Designing a minibinder against an Actinomycetota thioredoxin

A phenylalanine on a loop of the target, just past a strand ending in valine, marks one side of this site on a thioredoxin from Actinomycetota. The site also takes in a helix with charged side chains and the target's arginine-rich N-terminal stretch.

Target sequence: MGLRSIDSPRRRPAPTTAHLTDSAGVTHVLTLEPRTLIVAVKSNCDGCRPFVEDLSIEFSDWRLIVVTRDPKPPEAGHRTVWFAPELMDDLEVVSAPFFVALDGSPLNVVTEGVVFAPEQVAREISEF

Starting binder, 90 residues: MLDRAVEAARRVAESGRPESRTFRLGPNMELRIRRRRDPERPVVVIINFSEASLDRPDDLALARRIVDRAAEEGVEVEIEIAPPGAFDPA

In silico complex, binder last:
Amino acid sequence: MGLRSIDSPRRRPAPTTAHLTDSAGVTHVLTLEPRTLIVAVKSNCDGCRPFVEDLSIEFSDWRLIVVTRDPKPPEAGHRTVWFAPELMDDLEVVSAPFFVALDGSPLNVVTEGVVFAPEQVAREISEF
Amino acid sequence: MLDRAVEAARRVAESGRPESRTFRLGPNMELRIRRRRDPERPVVVIINFSEASLDRPDDLALARRIVDRAAEEGVEVEIEIAPPGAFDPA
Repeated sequence: MGLRSIDSPRRRPAPTTAHLTDSAGVTHVLTLEPRTLIVAVKSNCDGCRPFVEDLSIEFSDWRLIVVTRDPKPPEAGHRTVWFAPELMDDLEVVSAPFFVALDGSPLNVVTEGVVFAPEQVAREISEF
Repeated sequence: MLDRAVEAARRVAESGRPESRTFRLGPNMELRIRRRRDPERPVVVIINFSEASLDRPDDLALARRIVDRAAEEGVEVEIEIAPPGAFDPA
């Protein structure tokens, strides 16, 4: 976690593009748009399982992108997990499970934190 | 630390828009402050612990002080306990 001054009213800026690498090693360049929800996961992580294994999870009008620093083979019936260490660096994500909600013009981080259940994320973004 | 939490809660309450602030209180604790639509209780403070914090008196003491101060200010507190490893480097 980098230091953030709580005396500043300014939300921190977000990157506008992301390089997302699939399990075949192909990198896709994505323009990050408002109302994007990044959830970082890692291997051997009980709190991460719902975000990867439960395909029914939806977050209203937020687009969910699940990312990791731990590339692994895809598993049938699981959500795509993108290898995206540079995006995690840009967002200053250092632990998992962790969410980052992106919104606004210019794009910025509107809320973020450690989570371990989708319901926590839903509560956090419900006011935006 | 406590004074920072109170100041952050005030700024969130006064923001006039959807607002949240998040910062790490230590290696095993996170504080999140969120504005709600409820005008009677517009701010909630979330204290998020690693299970490891349950064995650390300094972590528990800090959490208790936040809870006590929030009660003095009429601010709701939620406590969340993260599974082991959630605060470890990814």

All structures and binding changes here are computational predictions, and none has been checked by measurement. Each round makes one mutation in the parent sequence, the leading design at that point, and is judged against it.

Carrying N48I, the binder is predicted to attach more firmly. The asparagine, on the binder's third strand, hydrogen bonds to the backbone of target V114, whereas isoleucine only grazes V114 and F116. Binder R32 gains a hydrogen bond to the backbone of target E112. A nonpolar side chain may suit these greasy neighbors better, and N48I enters the parent sequence.

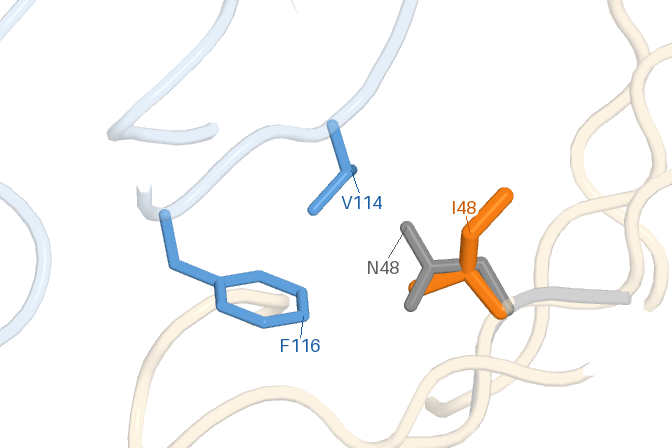
N48I beside target V114 and F116, with the old side chain gray, the new one orange and target residues blue. Each close-up shows one of several predicted models, with close polar atoms joined by dashes; only those that persist from model to model count as bonds in the text.

In the second round, A86V seems to help predicted binding. Alanine in this binder loop only skims target S95, A96, P97 and V114, while valine rests against P97 and V114. Its extra methyl groups probably fill nonpolar space that alanine leaves open. Binder M1 loses touch with target L3, but the mutation is kept.

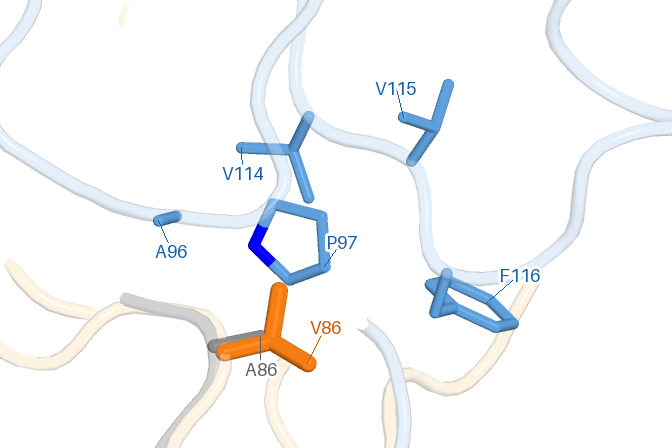
A86V with target A96, P97, V114, V115 and F116.

R37Q leaves computed binding about as it is. The binder's loop arginine forms a salt bridge with target E127 and hydrogen bonds to the backbone of S126 and E127. Glutamine gives those up but still lies against E127 and hydrogen bonds to it, which may be enough. The parent sequence keeps arginine.

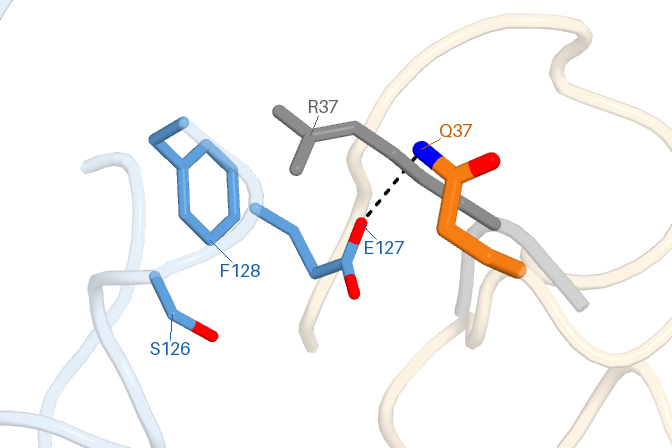
R37Q with target S126, E127 and F128.

With E19Y on its first strand, the binder is expected to hold about as firmly as before. A salt bridge to target R11 gives way to tyrosine contact with target P9, and binder R37 stops leaning on target E127. Gains and losses may cancel, and the mutation is set aside.

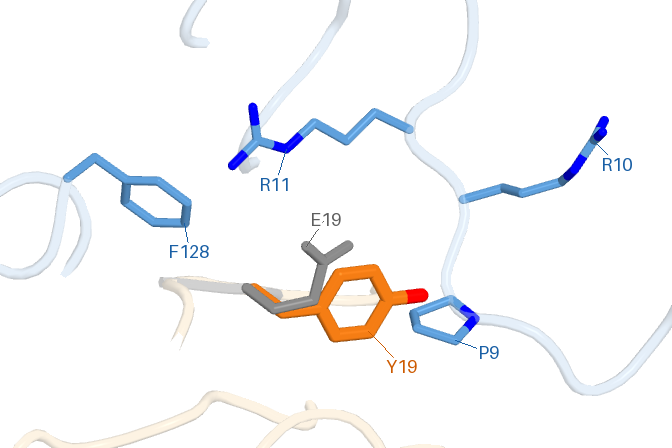
E19Y with target P9, R10, R11 and F128.

R17F appears to hurt binding in the model and is dropped. The binder's loop arginine lies near target R11, so replacing it removes a pairing of like charges, but phenylalanine finds no lasting partner. The contacts do not explain the loss, although an exposed aromatic ring may suit this loop poorly.

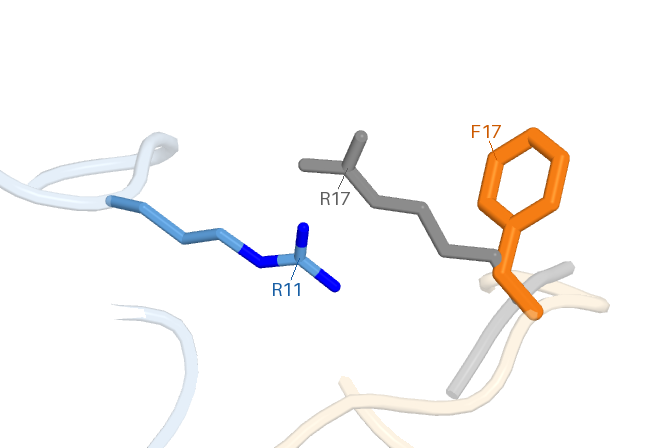
R17F near target R11.

P83F greatly weakens predicted binding and is discarded. Proline in this binder loop sits against target F116, and with phenylalanine the binder can no longer be placed reliably on the target. There are thus no new contacts to interpret. Proline plausibly supplies both a compact surface for F116 and a stiff backbone for the loop.

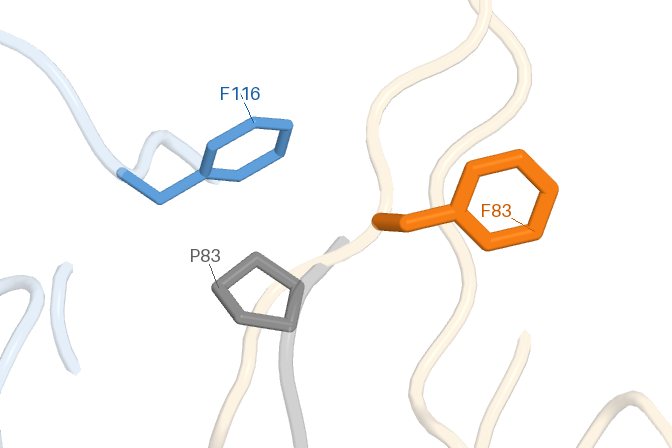
P83F, laid onto the earlier design's pose, beside target F116.

A binder carrying E30S is predicted to attach less firmly. Glutamate on its second strand lies along target G113 and V114 and hydrogen bonds to the V114 backbone. Serine, apparently too short, hardly reaches V114. Binder E80 gains contact with target F116, while binder R24 loses a hydrogen bond to target S95. Glutamate stays.

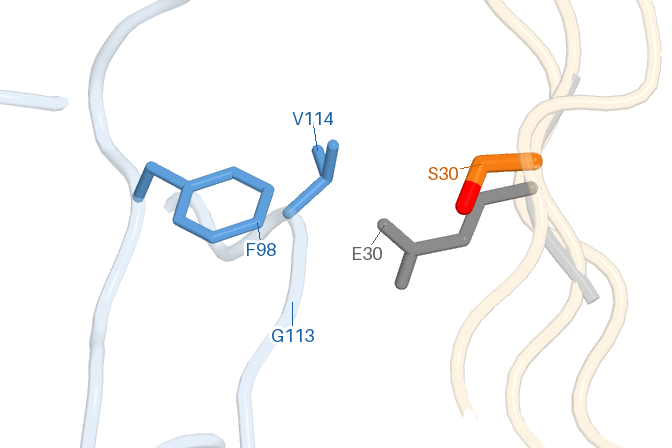
E30S with target F98, G113 and V114.

D88T also seems to hurt computed binding. Both residues hydrogen bond to target K42 through the binder's loop backbone, and threonine adds another hydrogen bond to that lysine. Binder R17 also comes against target R11. These additions do not explain a loss, but removing a negative charge near K42 might. The mutation is not kept.

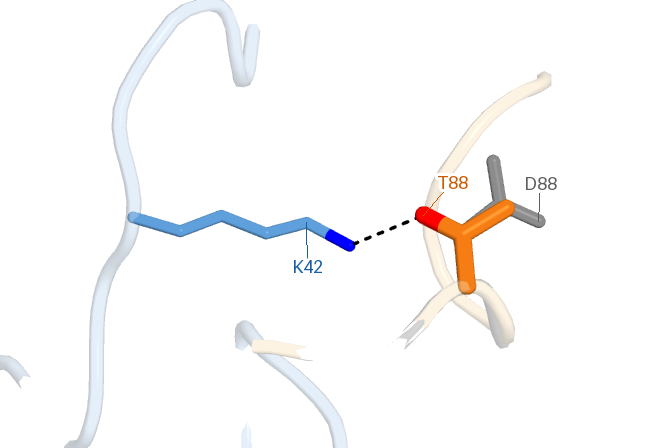
D88T beside target K42.

F87Y, in the same binder loop, sharply weakens predicted binding and is rejected. Tyrosine meets target V114 just as phenylalanine does, though binder R24 loses its hydrogen bond to target S95. So small a contact change hardly accounts for the outcome. The position may have no room or polar partner for a hydroxyl.

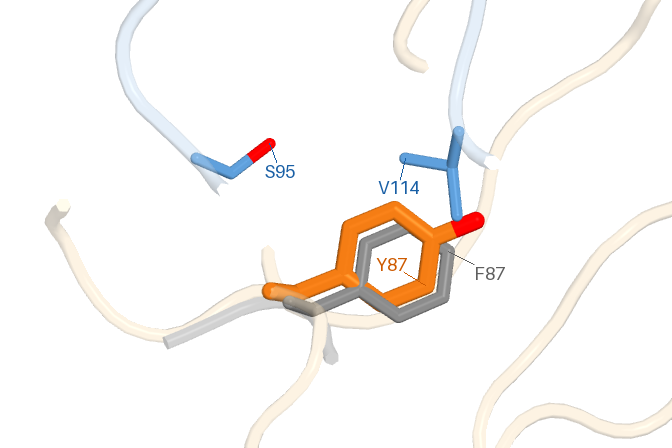
F87Y with target S95 and V114.

With F87I, the binder is expected to hold far less firmly. Isoleucine touches target F116 as well as V114, but the loop's contacts shift: binder G85 and D88 lose their backbone hydrogen bonds to target K42, and binder V86 leaves target P97. New contacts with target L3, D7 and G47 do not compensate. Taken with the tyrosine result, this suggests that the loop depends on phenylalanine's particular shape, and F87 stays.

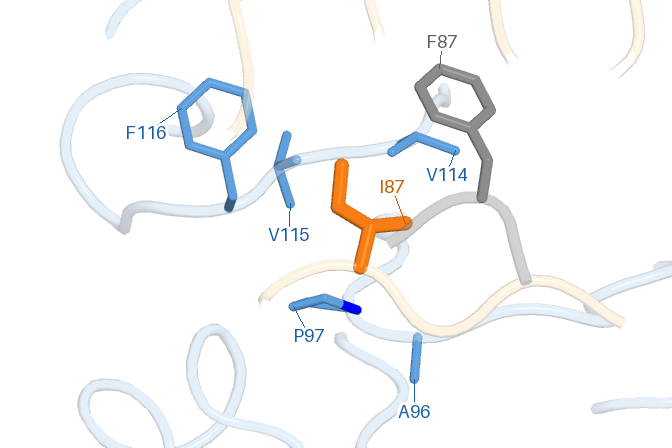
F87I, with the old binder laid onto the new pose, near target A96, P97, V114, V115 and F116.

R36I seems not to matter for predicted binding. Arginine in this binder loop only brushes target E127, and isoleucine makes no persistent contact. There is probably little to lose here, and the parent sequence is unchanged.

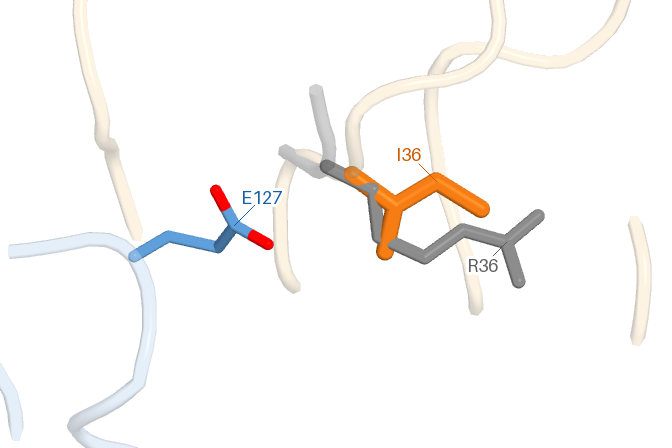
R36I near target E127.

A5I, in the binder's first helix, strengthens modelled binding and is carried forward. Alanine has no regular contact with the target, whereas isoleucine reaches target I6, a natural nonpolar partner. Binder A8 also settles against I6, binder R17 against target R11 and binder R24 against target L3. The larger side chain may help seat the target's N-terminal stretch.

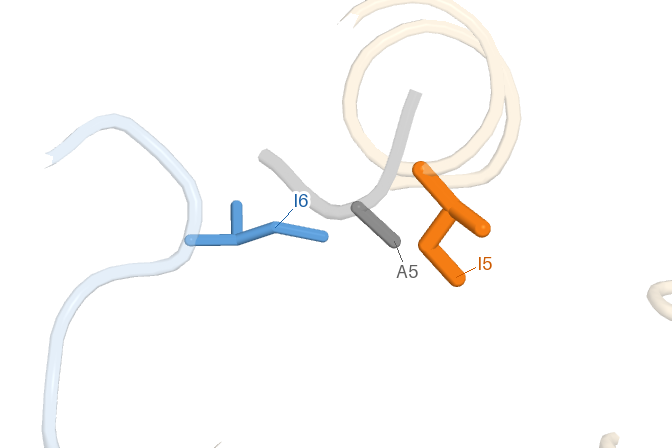
A5I beside target I6.

Carrying R17N, the binder is predicted to attach about equally firmly, and the mutation is passed over. Asparagine lacks arginine's contact with target R11, and nearby contacts reshuffle: binder E19 moves its salt bridge from target R11 to R10, and binder A8 leaves target I6. Arginine therefore looks dispensable, so the earlier R17F loss may reflect the aromatic ring, though the parent sequence differs between those rounds.

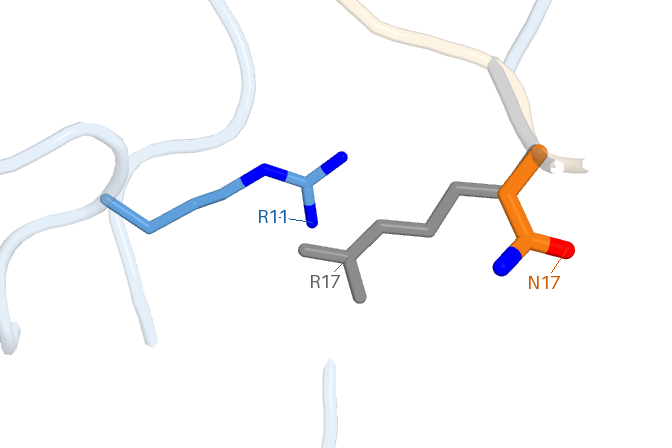
R17N near target R11.

A8E appears to help binding in the prediction and joins the parent sequence. This position on the binder's first helix trades alanine's contact with target I6 for a salt bridge to target R10. Binder R11 now also lies against R10, and the glutamate may offset their like charges. Binder S20 gains contact with target F128, while binder R24 leaves target L3.

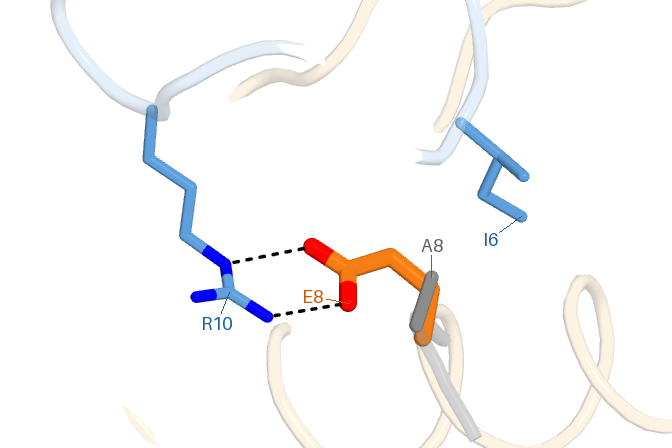
A8E with target I6 and R10.

R34H weakens computed binding and is not adopted. Arginine on the binder's second strand lies against R123 and E124 of the target helix and forms a salt bridge with E124. Histidine touches target E124 and E127 and hydrogen bonds to E124, and binder R37 gains a hydrogen bond to the backbone of target S126. Shorter and mostly uncharged, histidine probably cannot make up for the lost ion pair.

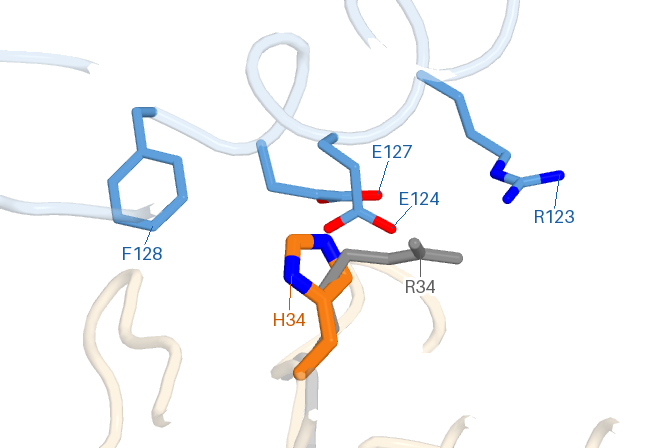
R34H with target R123, E124, E127 and F128.

With R24L, the binder's predicted grip is about the same. This residue on its first strand pairs backbone to backbone with target R4, and leucine preserves that hydrogen bond. A contact made by the main chain presumably asks little of the side chain. The parent sequence retains arginine.

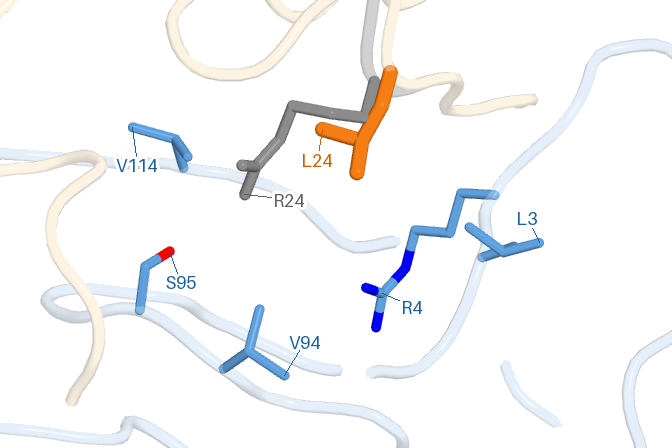
R24L with target L3, R4, V94, S95 and V114.

E8D seems to hurt predicted binding. Aspartate keeps the charge on the binder helix but loses the salt bridge to target R10 and only grazes target I6. Binder R11 also leaves R10, and binder R21 loses its hydrogen bond to the backbone of target S8. As alanine also does less well than glutamate, the position seems to need both charge and reach. Glutamate remains.

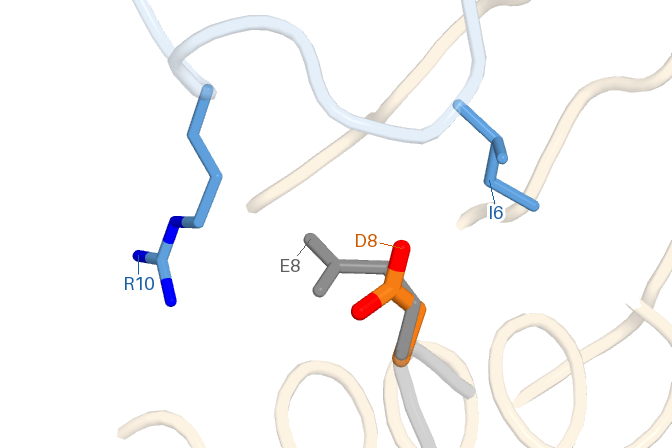
E8D with target I6 and R10.

R37N leaves expected binding essentially as it is and is not taken up. Asparagine makes only faint contact with target E127, without arginine's salt bridge or backbone hydrogen bond. Since glutamine is tolerated too, this binder loop's hold on E127 probably contributes little.

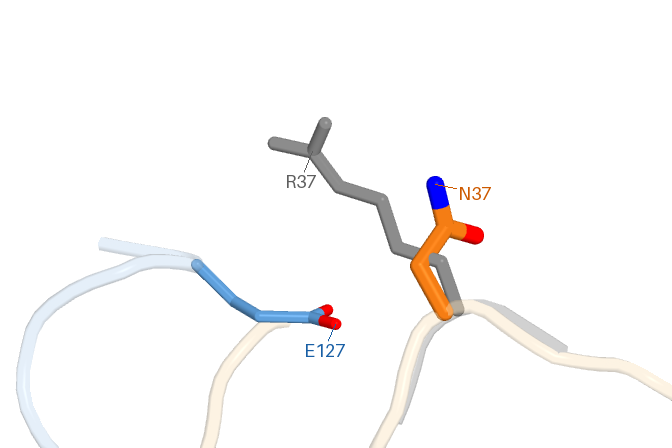
R37N near target E127.

Carrying R4E in its first helix, the binder is predicted to attach about as firmly. Glutamate still rests against target I6, but the salt bridge to target D7 becomes a pairing of like charges. That charge interaction may be too exposed to water to count for much. The mutation is left out.

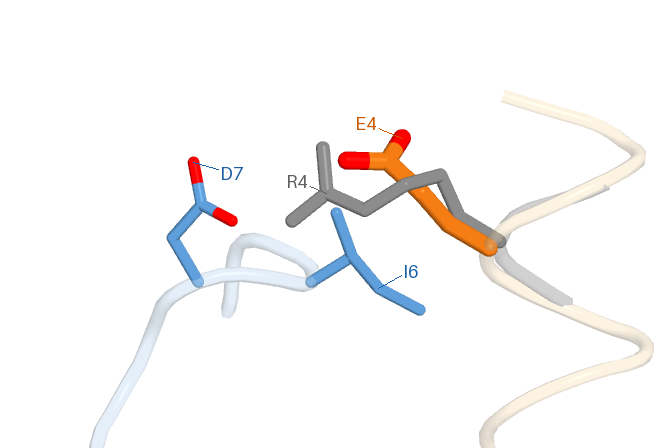
R4E with target I6 and D7.

The best design combines N48I, A86V, A5I and A8E. It is predicted to bind far better than the starting binder, with a confidently modelled interface.

Final binder: MLDRIVEEARRVAESGRPESRTFRLGPNMELRIRRRRDPERPVVVIIIFSEASLDRPDDLALARRIVDRAAEEGVEVEIEIAPPGVFDPA

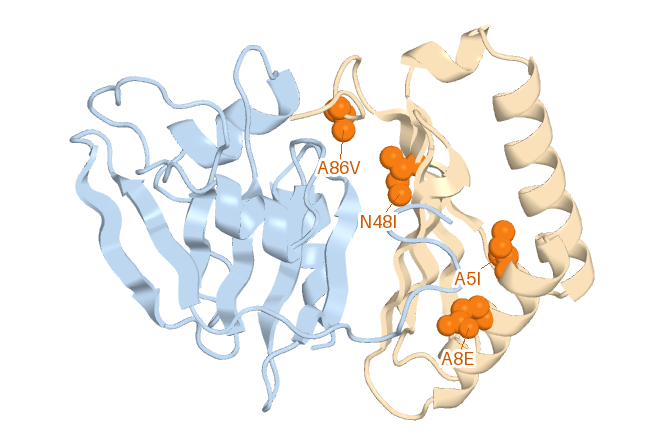
The final complex, with the target pale blue, the binder pale orange and the side chains that differ from the start as orange spheres.

The predictions favor a closely fitted nonpolar surface against target P97, V114 and F116. On the binder, that means proline at 83, valine at 86 and phenylalanine at 87, with isoleucine at 48 nearby. Phenylalanine at 83, and tyrosine or isoleucine at 87, bring the largest predicted losses. The same loop holds target K42 through its backbone and does better with aspartate than threonine at 88.

Around that patch, the predictions favor long polar side chains on the binder: glutamate at 30 for the target V114 backbone, arginine at 34 for target E124 and glutamate at 8 for target R10. Shorter replacements at these positions are best avoided, as is phenylalanine at binder position 17. Target I6 is better served by isoleucine than alanine at binder position 5. Binder positions 4, 19, 24, 36 and 37 tolerate the substitutions tried, even where a salt bridge is lost, so the predictions put shape and reach ahead of pairing every charge.